The target is a bacterial fimbrial subunit.

Target sequence: MSLRLNAMQKTYLTFVASDTYGDTELSVNNTSEWFHLVDKANPENTVGAADFIWSDATVDGKPAFISRANDVAITGKSYNNVLYKGPTNGWTSEQQSGVDKNALALIPGEVFQSNFRHGNSNGTFILSKDELSKKGIDLSNGLDFIGEAVLTFNFGV

Starting minibinder sequence: MRKTVTIDFDPAEGGNDVRFRFGIDRRVTEAELDALAAASGDPRLLRYELRDEPTEVEVTRRPRR

Here is the predicted structure of the unmutated complex.
């Protein structure tokens, strides 16, 4: 998916990613890049996770990076092309990871764009039947699952 | 095929929330989980490929105040 944000004037753009189901317990390592997938019938039951990977970021059609501040700590490994829940992100002139929020090299512009997708074979998983059974999840009619990531955008200085 | 979501900002409005719903209308059967387990190298985690894009994208303006 490509996301295009048109500010209609030259500005700086930041965003924070959050996970609607992020407070649910994941029975494996719970890392900041894993947005929870939950049982649609019982949203308190986490059944897997998915990530988001950015690519092809631009400001006014020119190549840029999405960089992450350190205003919220992350868990797990830090990858440049992965969205993490919590920290401030922005379009920057160089790749930065975990820098002070005021040290982000934000590019001012009018049109901000990036592609967002799930990771290939390593970015999305469902728990095994054994792990689902430990959660008391009945598979006799299959499993419907849902997840929700929210990107909150702010513009200005 | 890649979808494009366009959001127009008004400086007076503050910001917008973009909601990505994924896994809506996604269903796995017990037989599908068995097939994934047979192909998986991890006894706890079954790699599951979401179909390229979030299932649903919604844009909501944040309330002011």
């Amino acid at each position: 998916m490509s996301l295009r944000l048109n500010a209609m004037q030259k500005t700086y753009l930041t965003f924070v990613a959050s996970d609607t189901y992020g407070d649910t317990e994941l029975s494996v390592n719970n890392t900041s890049e894993w947005f929870h997938l939950v049982d649609k019938a019982n949203p308190e039951n986490t059944v897997g996770a998915a990530d988001f990977i950015w690519s092809d970021a631009t400001v006014d059609g020119k190549p840029a990076f999405i960089s992450r501040a350190n205003d919220v700590a992350i868990t797990g490994k830090s990858y440049n092309n992965v969205l993490y829940k919590g920290p401030t992100n922005g379009w920057t002139s160089e790749q930065q990871s975990g820098v002070d929020k005021n040290a982000l090299a934000l590019i001012p512009g009018e049109v901000f764009q990036s592609n967002f997708r799930h990771g290939n074979s390593n970015g999305t998983f469902i728990l095994s039947k054994d792990e689902l059974s430990k959660k008391g999840i009945d598979l006799s009619n299959g499993l419907d699952f849902i997840g929700e990531a929210v990107l909150t955008f702010n513009f200005g200085v | 095929m890649r979808k494009t979501v366009t959001i127009d900002f008004d400086p007076a409005e503050g910001g917008n929330d973009v909601r990505f719903r994924f896994g809506i209308d996604r269903r796995v059967t017990e037989a599908e989980l068995d097939a994934l387990a047979a192909a998986s190298g991890d006894p706890r985690l079954l790699r599951y490929e979401l179909r390229d894009e979030p299932t649903e994208v919604e844009v909501t303006r944040r309330p002011r105040r």

All structures and binding effects described here were computed, not measured.

In the first step, R27→P was predicted to be favorable for binding. In this binder loop, arginine had made a salt bridge with target D144 and a hydrogen bond to the backbone of target N141. Proline gave up both but still rested against target G142 and D144. Elsewhere, a few contacts faded, while binder L46 gained packing against target I126 and L127. Proline may have stiffened the loop enough to repay the lost polar bonds. The variant became the incumbent, the design to beat.

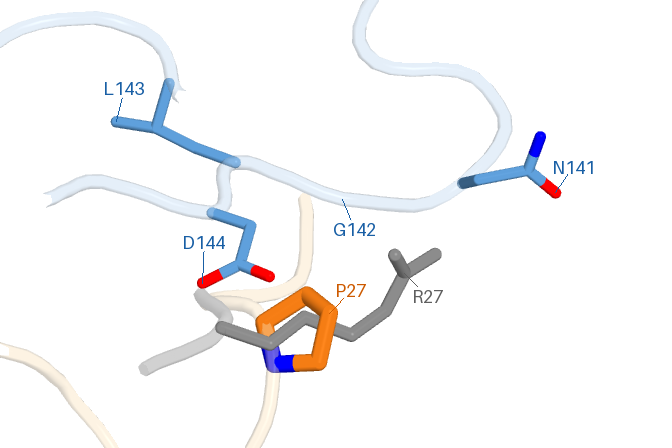
R27→P beside target N141, G142, L143 and D144, with the old side chain gray, the new one orange and target residues blue. The close-ups each come from a single predicted structure, whose polar contacts are dashed; the text goes by what most predictions agree on, which may be fewer bonds.

The F20→L mutant had its predicted binding roughly preserved. On the binder's second strand, either side chain lay against target L151, and the backbone stayed paired with target A149. Leucine exchanged contact with target F52 for target M1, suggesting that this hydrophobic patch did not require a ring. The incumbent kept F20.

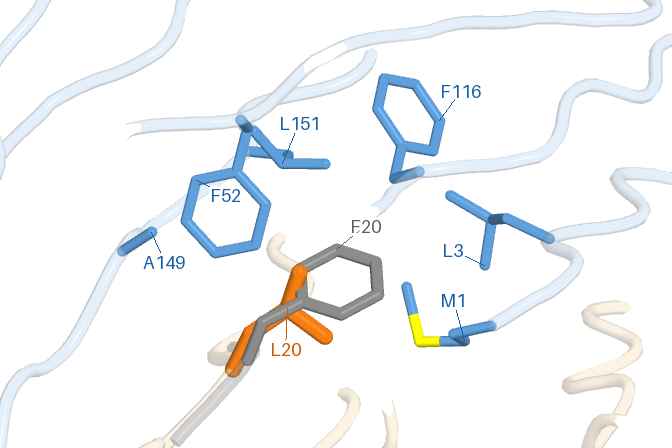
F20→L among target M1, L3, F52, F116, A149 and L151.

With R62→E, modelled binding held about steady. The arginine, on the fourth strand, had touched target T152 and hydrogen-bonded to target N154 and the F153 backbone. Glutamate found no lasting partner, so those bonds apparently contributed little. The substitution was not kept.

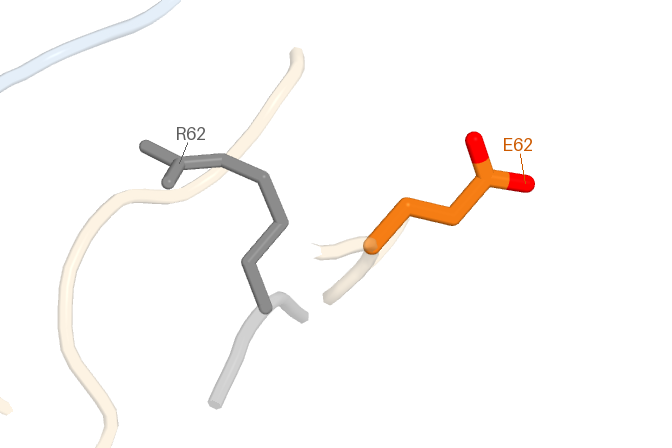
R62→E, with the old binder laid onto the new pose and no target residue near enough to draw.

Evaluating K3→R + G14→P suggested essentially unchanged binding. On the first strand, position 3 lost its contact with target M1 but kept its backbone bond to target S2. On the second, glycine had only grazed target F155, and proline merely brushed target F153, N154 and F155. Neither substitution was carried forward.

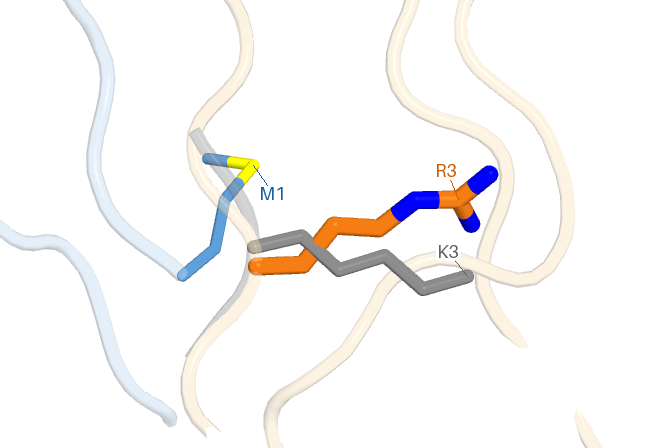
K3→R next to target M1.

For N16→I + I24→P, the prediction was improved binding relative to the incumbent. On the second strand, asparagine had offered only a backbone hydrogen bond to target F153. Isoleucine kept that bond and set its side chain against target L5, F153 and F155. In the loop after that strand, P24 touched target F145 as isoleucine had. Binder F9 also gained a backbone bond to target M8 and packing against target T11. Covering the hydrophobic patch with a branched residue well suited to a strand is a plausible explanation, but neither substitution was tested alone. Both passed into the new incumbent.

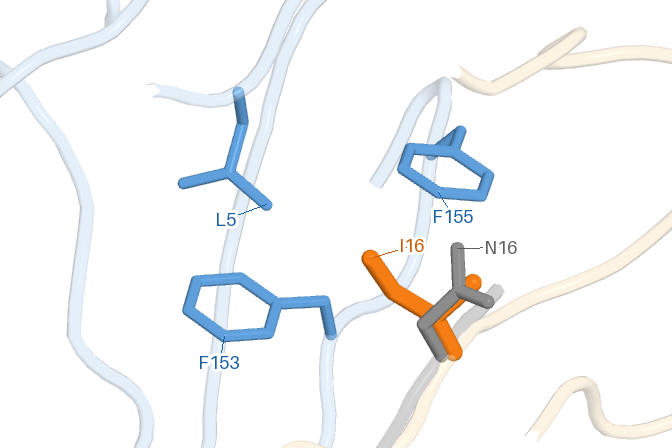
N16→I with target L5, F153 and F155.

P11→I was computed to be about neutral for binding. The loop proline had lain against target A7, Q9, T11 and F155, and isoleucine retained all but A7. Nearby, binder F9 lost its recently gained contacts, apparently at little net cost. Proline stayed.

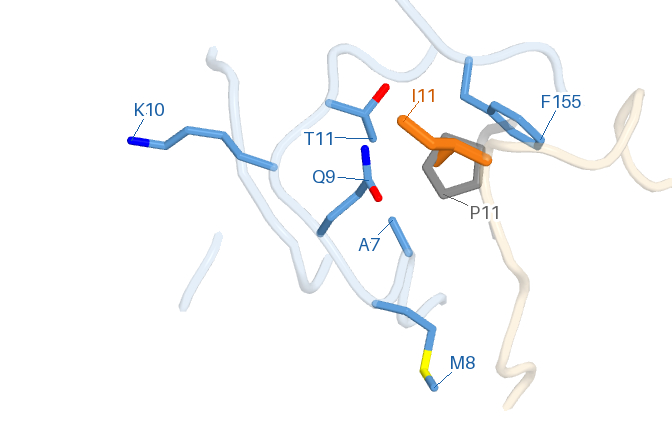
P11→I with target A7 through T11 and F155.

The L50→D mutant showed diminished binding in the prediction. From a binder loop, leucine had nestled against target H118, T124 and F145, whereas aspartate scarcely reached H118. A short, charged side chain probably could not replace the nonpolar cover that leucine gave this surface. The incumbent retained L50.

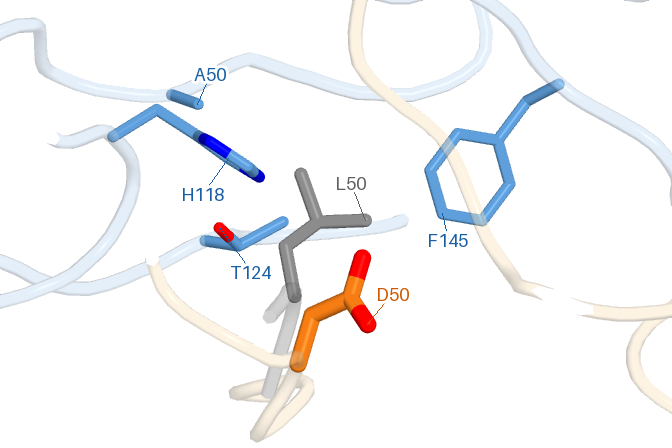
L50→D with target A50, H118, T124 and F145.

With T6→D, predicted binding stayed about level. Threonine on the first strand had hardly met target R4 and N6, while aspartate formed a salt bridge with the former and a hydrogen bond with the latter. Such bonds compete with water, which may be why they brought no clear benefit. T6 remained.

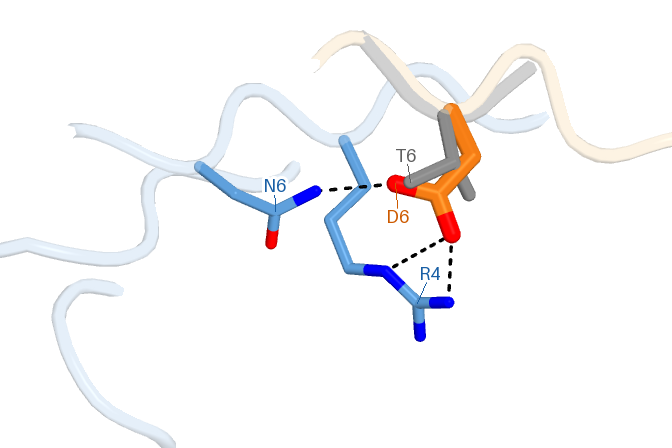
T6→D beside target R4 and N6.

Modelling T4→V + D34→L suggested little change in binding. Valine on the first strand touched target S2 just as threonine had. In the binder's helix, leucine replaced the salt bridge to target K129 with packing against the same lysine, whose long side chain can accommodate either kind of partner. The pair was set aside.

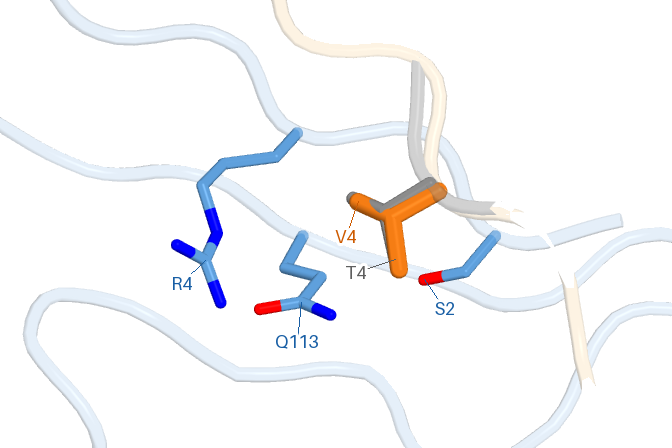
T4→V with target S2, R4 and Q113.

For F22→V, computed binding was about unchanged relative to the incumbent. This second-strand phenylalanine had reached across target L37, A50, F52, H118, G147, E148 and A149. Valine kept only the backbone bond and packing with G147. The contacts do not explain why so large a loss was tolerated. The incumbent kept F22.

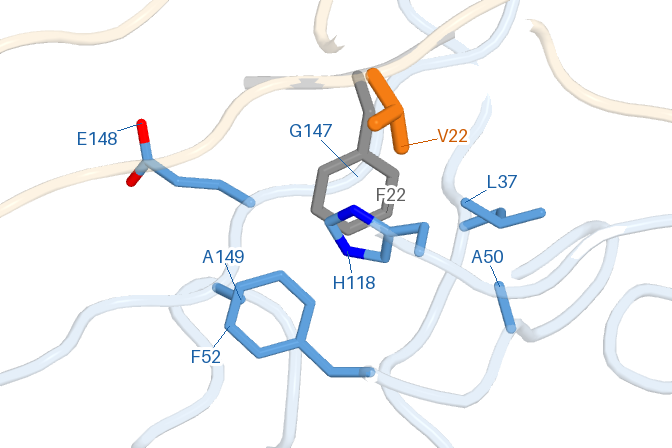
F22→V among target L37, A50, F52, H118 and G147 through A149.

D17→N was predicted to be roughly neutral for binding. On the second strand, a hydrogen bond to target T152 gave way to simple packing against it, and binder R19 picked up a salt bridge with target E148. These small changes may have offset one another, and D17 stayed.

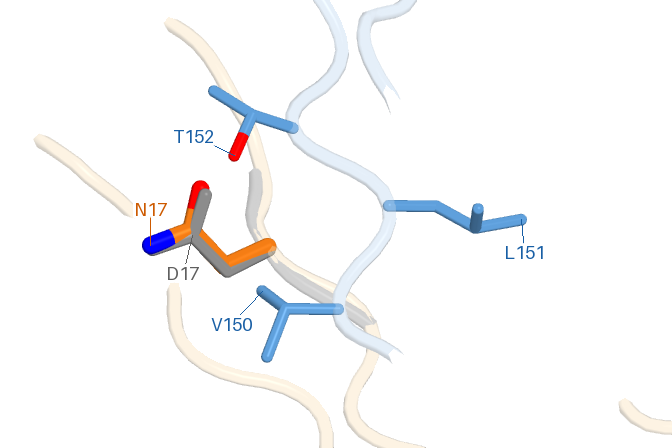
D17→N alongside target V150, L151 and T152.

In the D17→R + V18→I mutant, modelled binding was largely preserved. Arginine also hydrogen-bonded to target T152 and added contact with target V150. Its neighbor on the strand, isoleucine, kept the backbone bond to target L151 and the packing against target F153, while reaching target L3 as well. Together with the previous step, this suggested that charge at binder position 17 mattered little. Neither substitution was adopted.

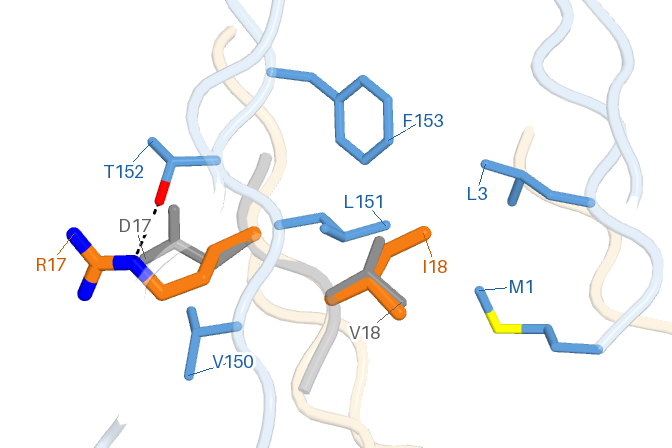
D17→R + V18→I with target M1, L3 and V150 through F153.

With I7→V, binding was expected to hold about steady. Both residues made the first strand's backbone bonds to target R4 and N6, and valine also touched target L5. The strand pairing seemed indifferent to the loss of one carbon, and the incumbent kept I7.

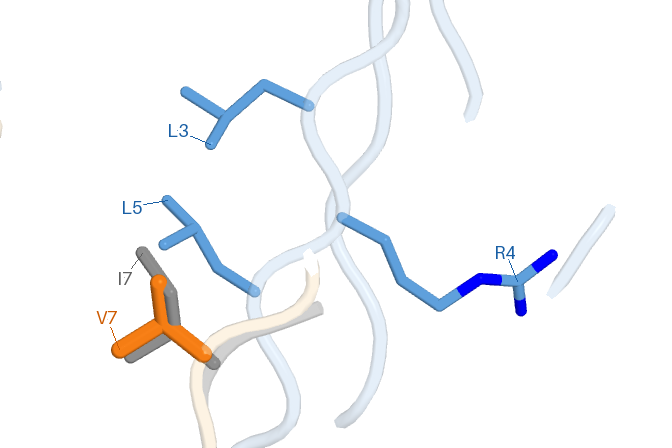
I7→V alongside target L3, R4 and L5.

Evaluating T6→E + F9→V suggested poorer binding in the model. On the first strand, F9 had packed against target L5, N6, A7, T11 and F155 and made backbone bonds to target N6 and M8. Valine held no steady contact, nor did glutamate in place of the lightly engaged T6. Binder D8 and D10 also lost their hold on target N6, M8 and Q9. Removing the ring may have loosened this whole stretch. Aspartate had been tolerated at position 6, which points toward F9→V, although the two substitutions were not separated. The incumbent stood.

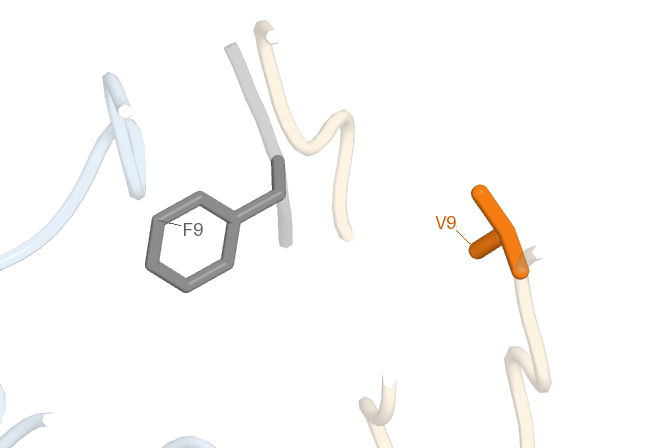
F9→V, with the old binder laid onto the new pose and no target residue near enough to draw.

For A12→L, the prediction was binding on a par with the incumbent. The loop alanine had only skimmed target Q9. Leucine packed against it, but binder D10 lost its hydrogen bond to the same glutamine, perhaps an even trade. A12 was retained.

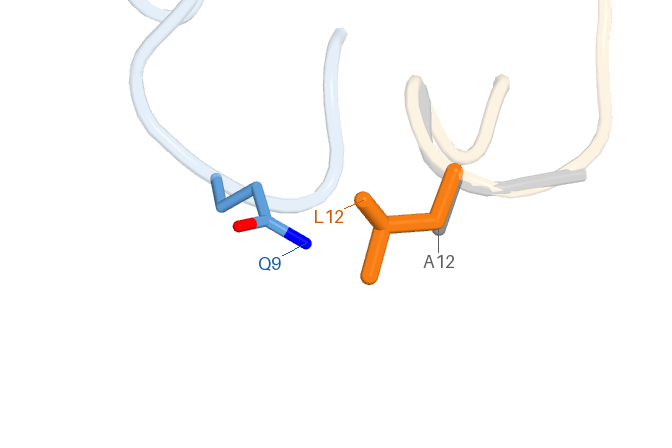
A12→L next to target Q9.

R44→V + L45→Q was computed to be about neutral for binding. Valine in the loop kept the backbone bond to target S128 and the contact with target E131, and also reached target V28. On the third strand, glutamine lay against target V28 and F125 as leucine had, adding a hydrogen bond to target N29. The old contacts at both positions survived, the new ones seemed to add little, and the pair was not kept.

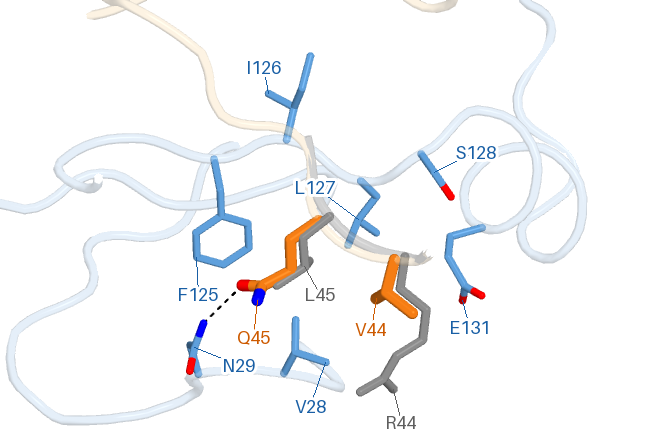
R44→V + L45→Q with target V28, N29, F125 through S128 and E131.

The best design overall therefore carried N16→I + I24→P + R27→P. It was predicted to bind far better than the start, and its interface was modelled with confidence.

Final sequence: MRKTVTIDFDPAEGGIDVRFRFGPDRPVTEAELDALAAASGDPRLLRYELRDEPTEVEVTRRPRR

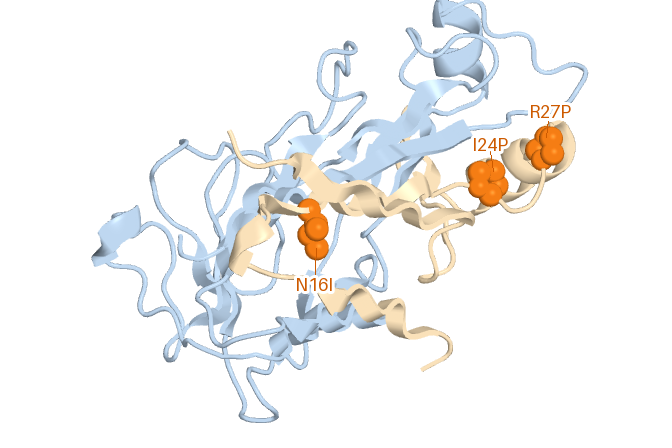
The whole final complex, with the target pale blue, the binder pale orange and the side chains that differ from the start as orange spheres.

For this target, the predictions favored a binder that pairs backbone to backbone with the target's strands and lays nonpolar side chains beside them. The binder's first strand ran along target S2 to M8, its second along target G147 to F153, and binder residues 44 to 48 along target T124 to S128. On that framework, the preferred design had an aromatic residue at position 9 and a branched hydrophobic one at 16, both against target L5 and F155, with leucine at 50 against target H118, T124 and F145. Proline suited the loop at binder position 27, while the evidence for P24 and I16 applied only to the pair.

The predictions were tolerant of smaller hydrophobic residues at binder positions 7, 20 and 22, each tried separately, and of changes in charge at 17 and 62. An added salt bridge at position 6 earned no clear gain. What they disfavored was a short acidic residue at 50, and shrinking F9 to valine together with glutamate at 6.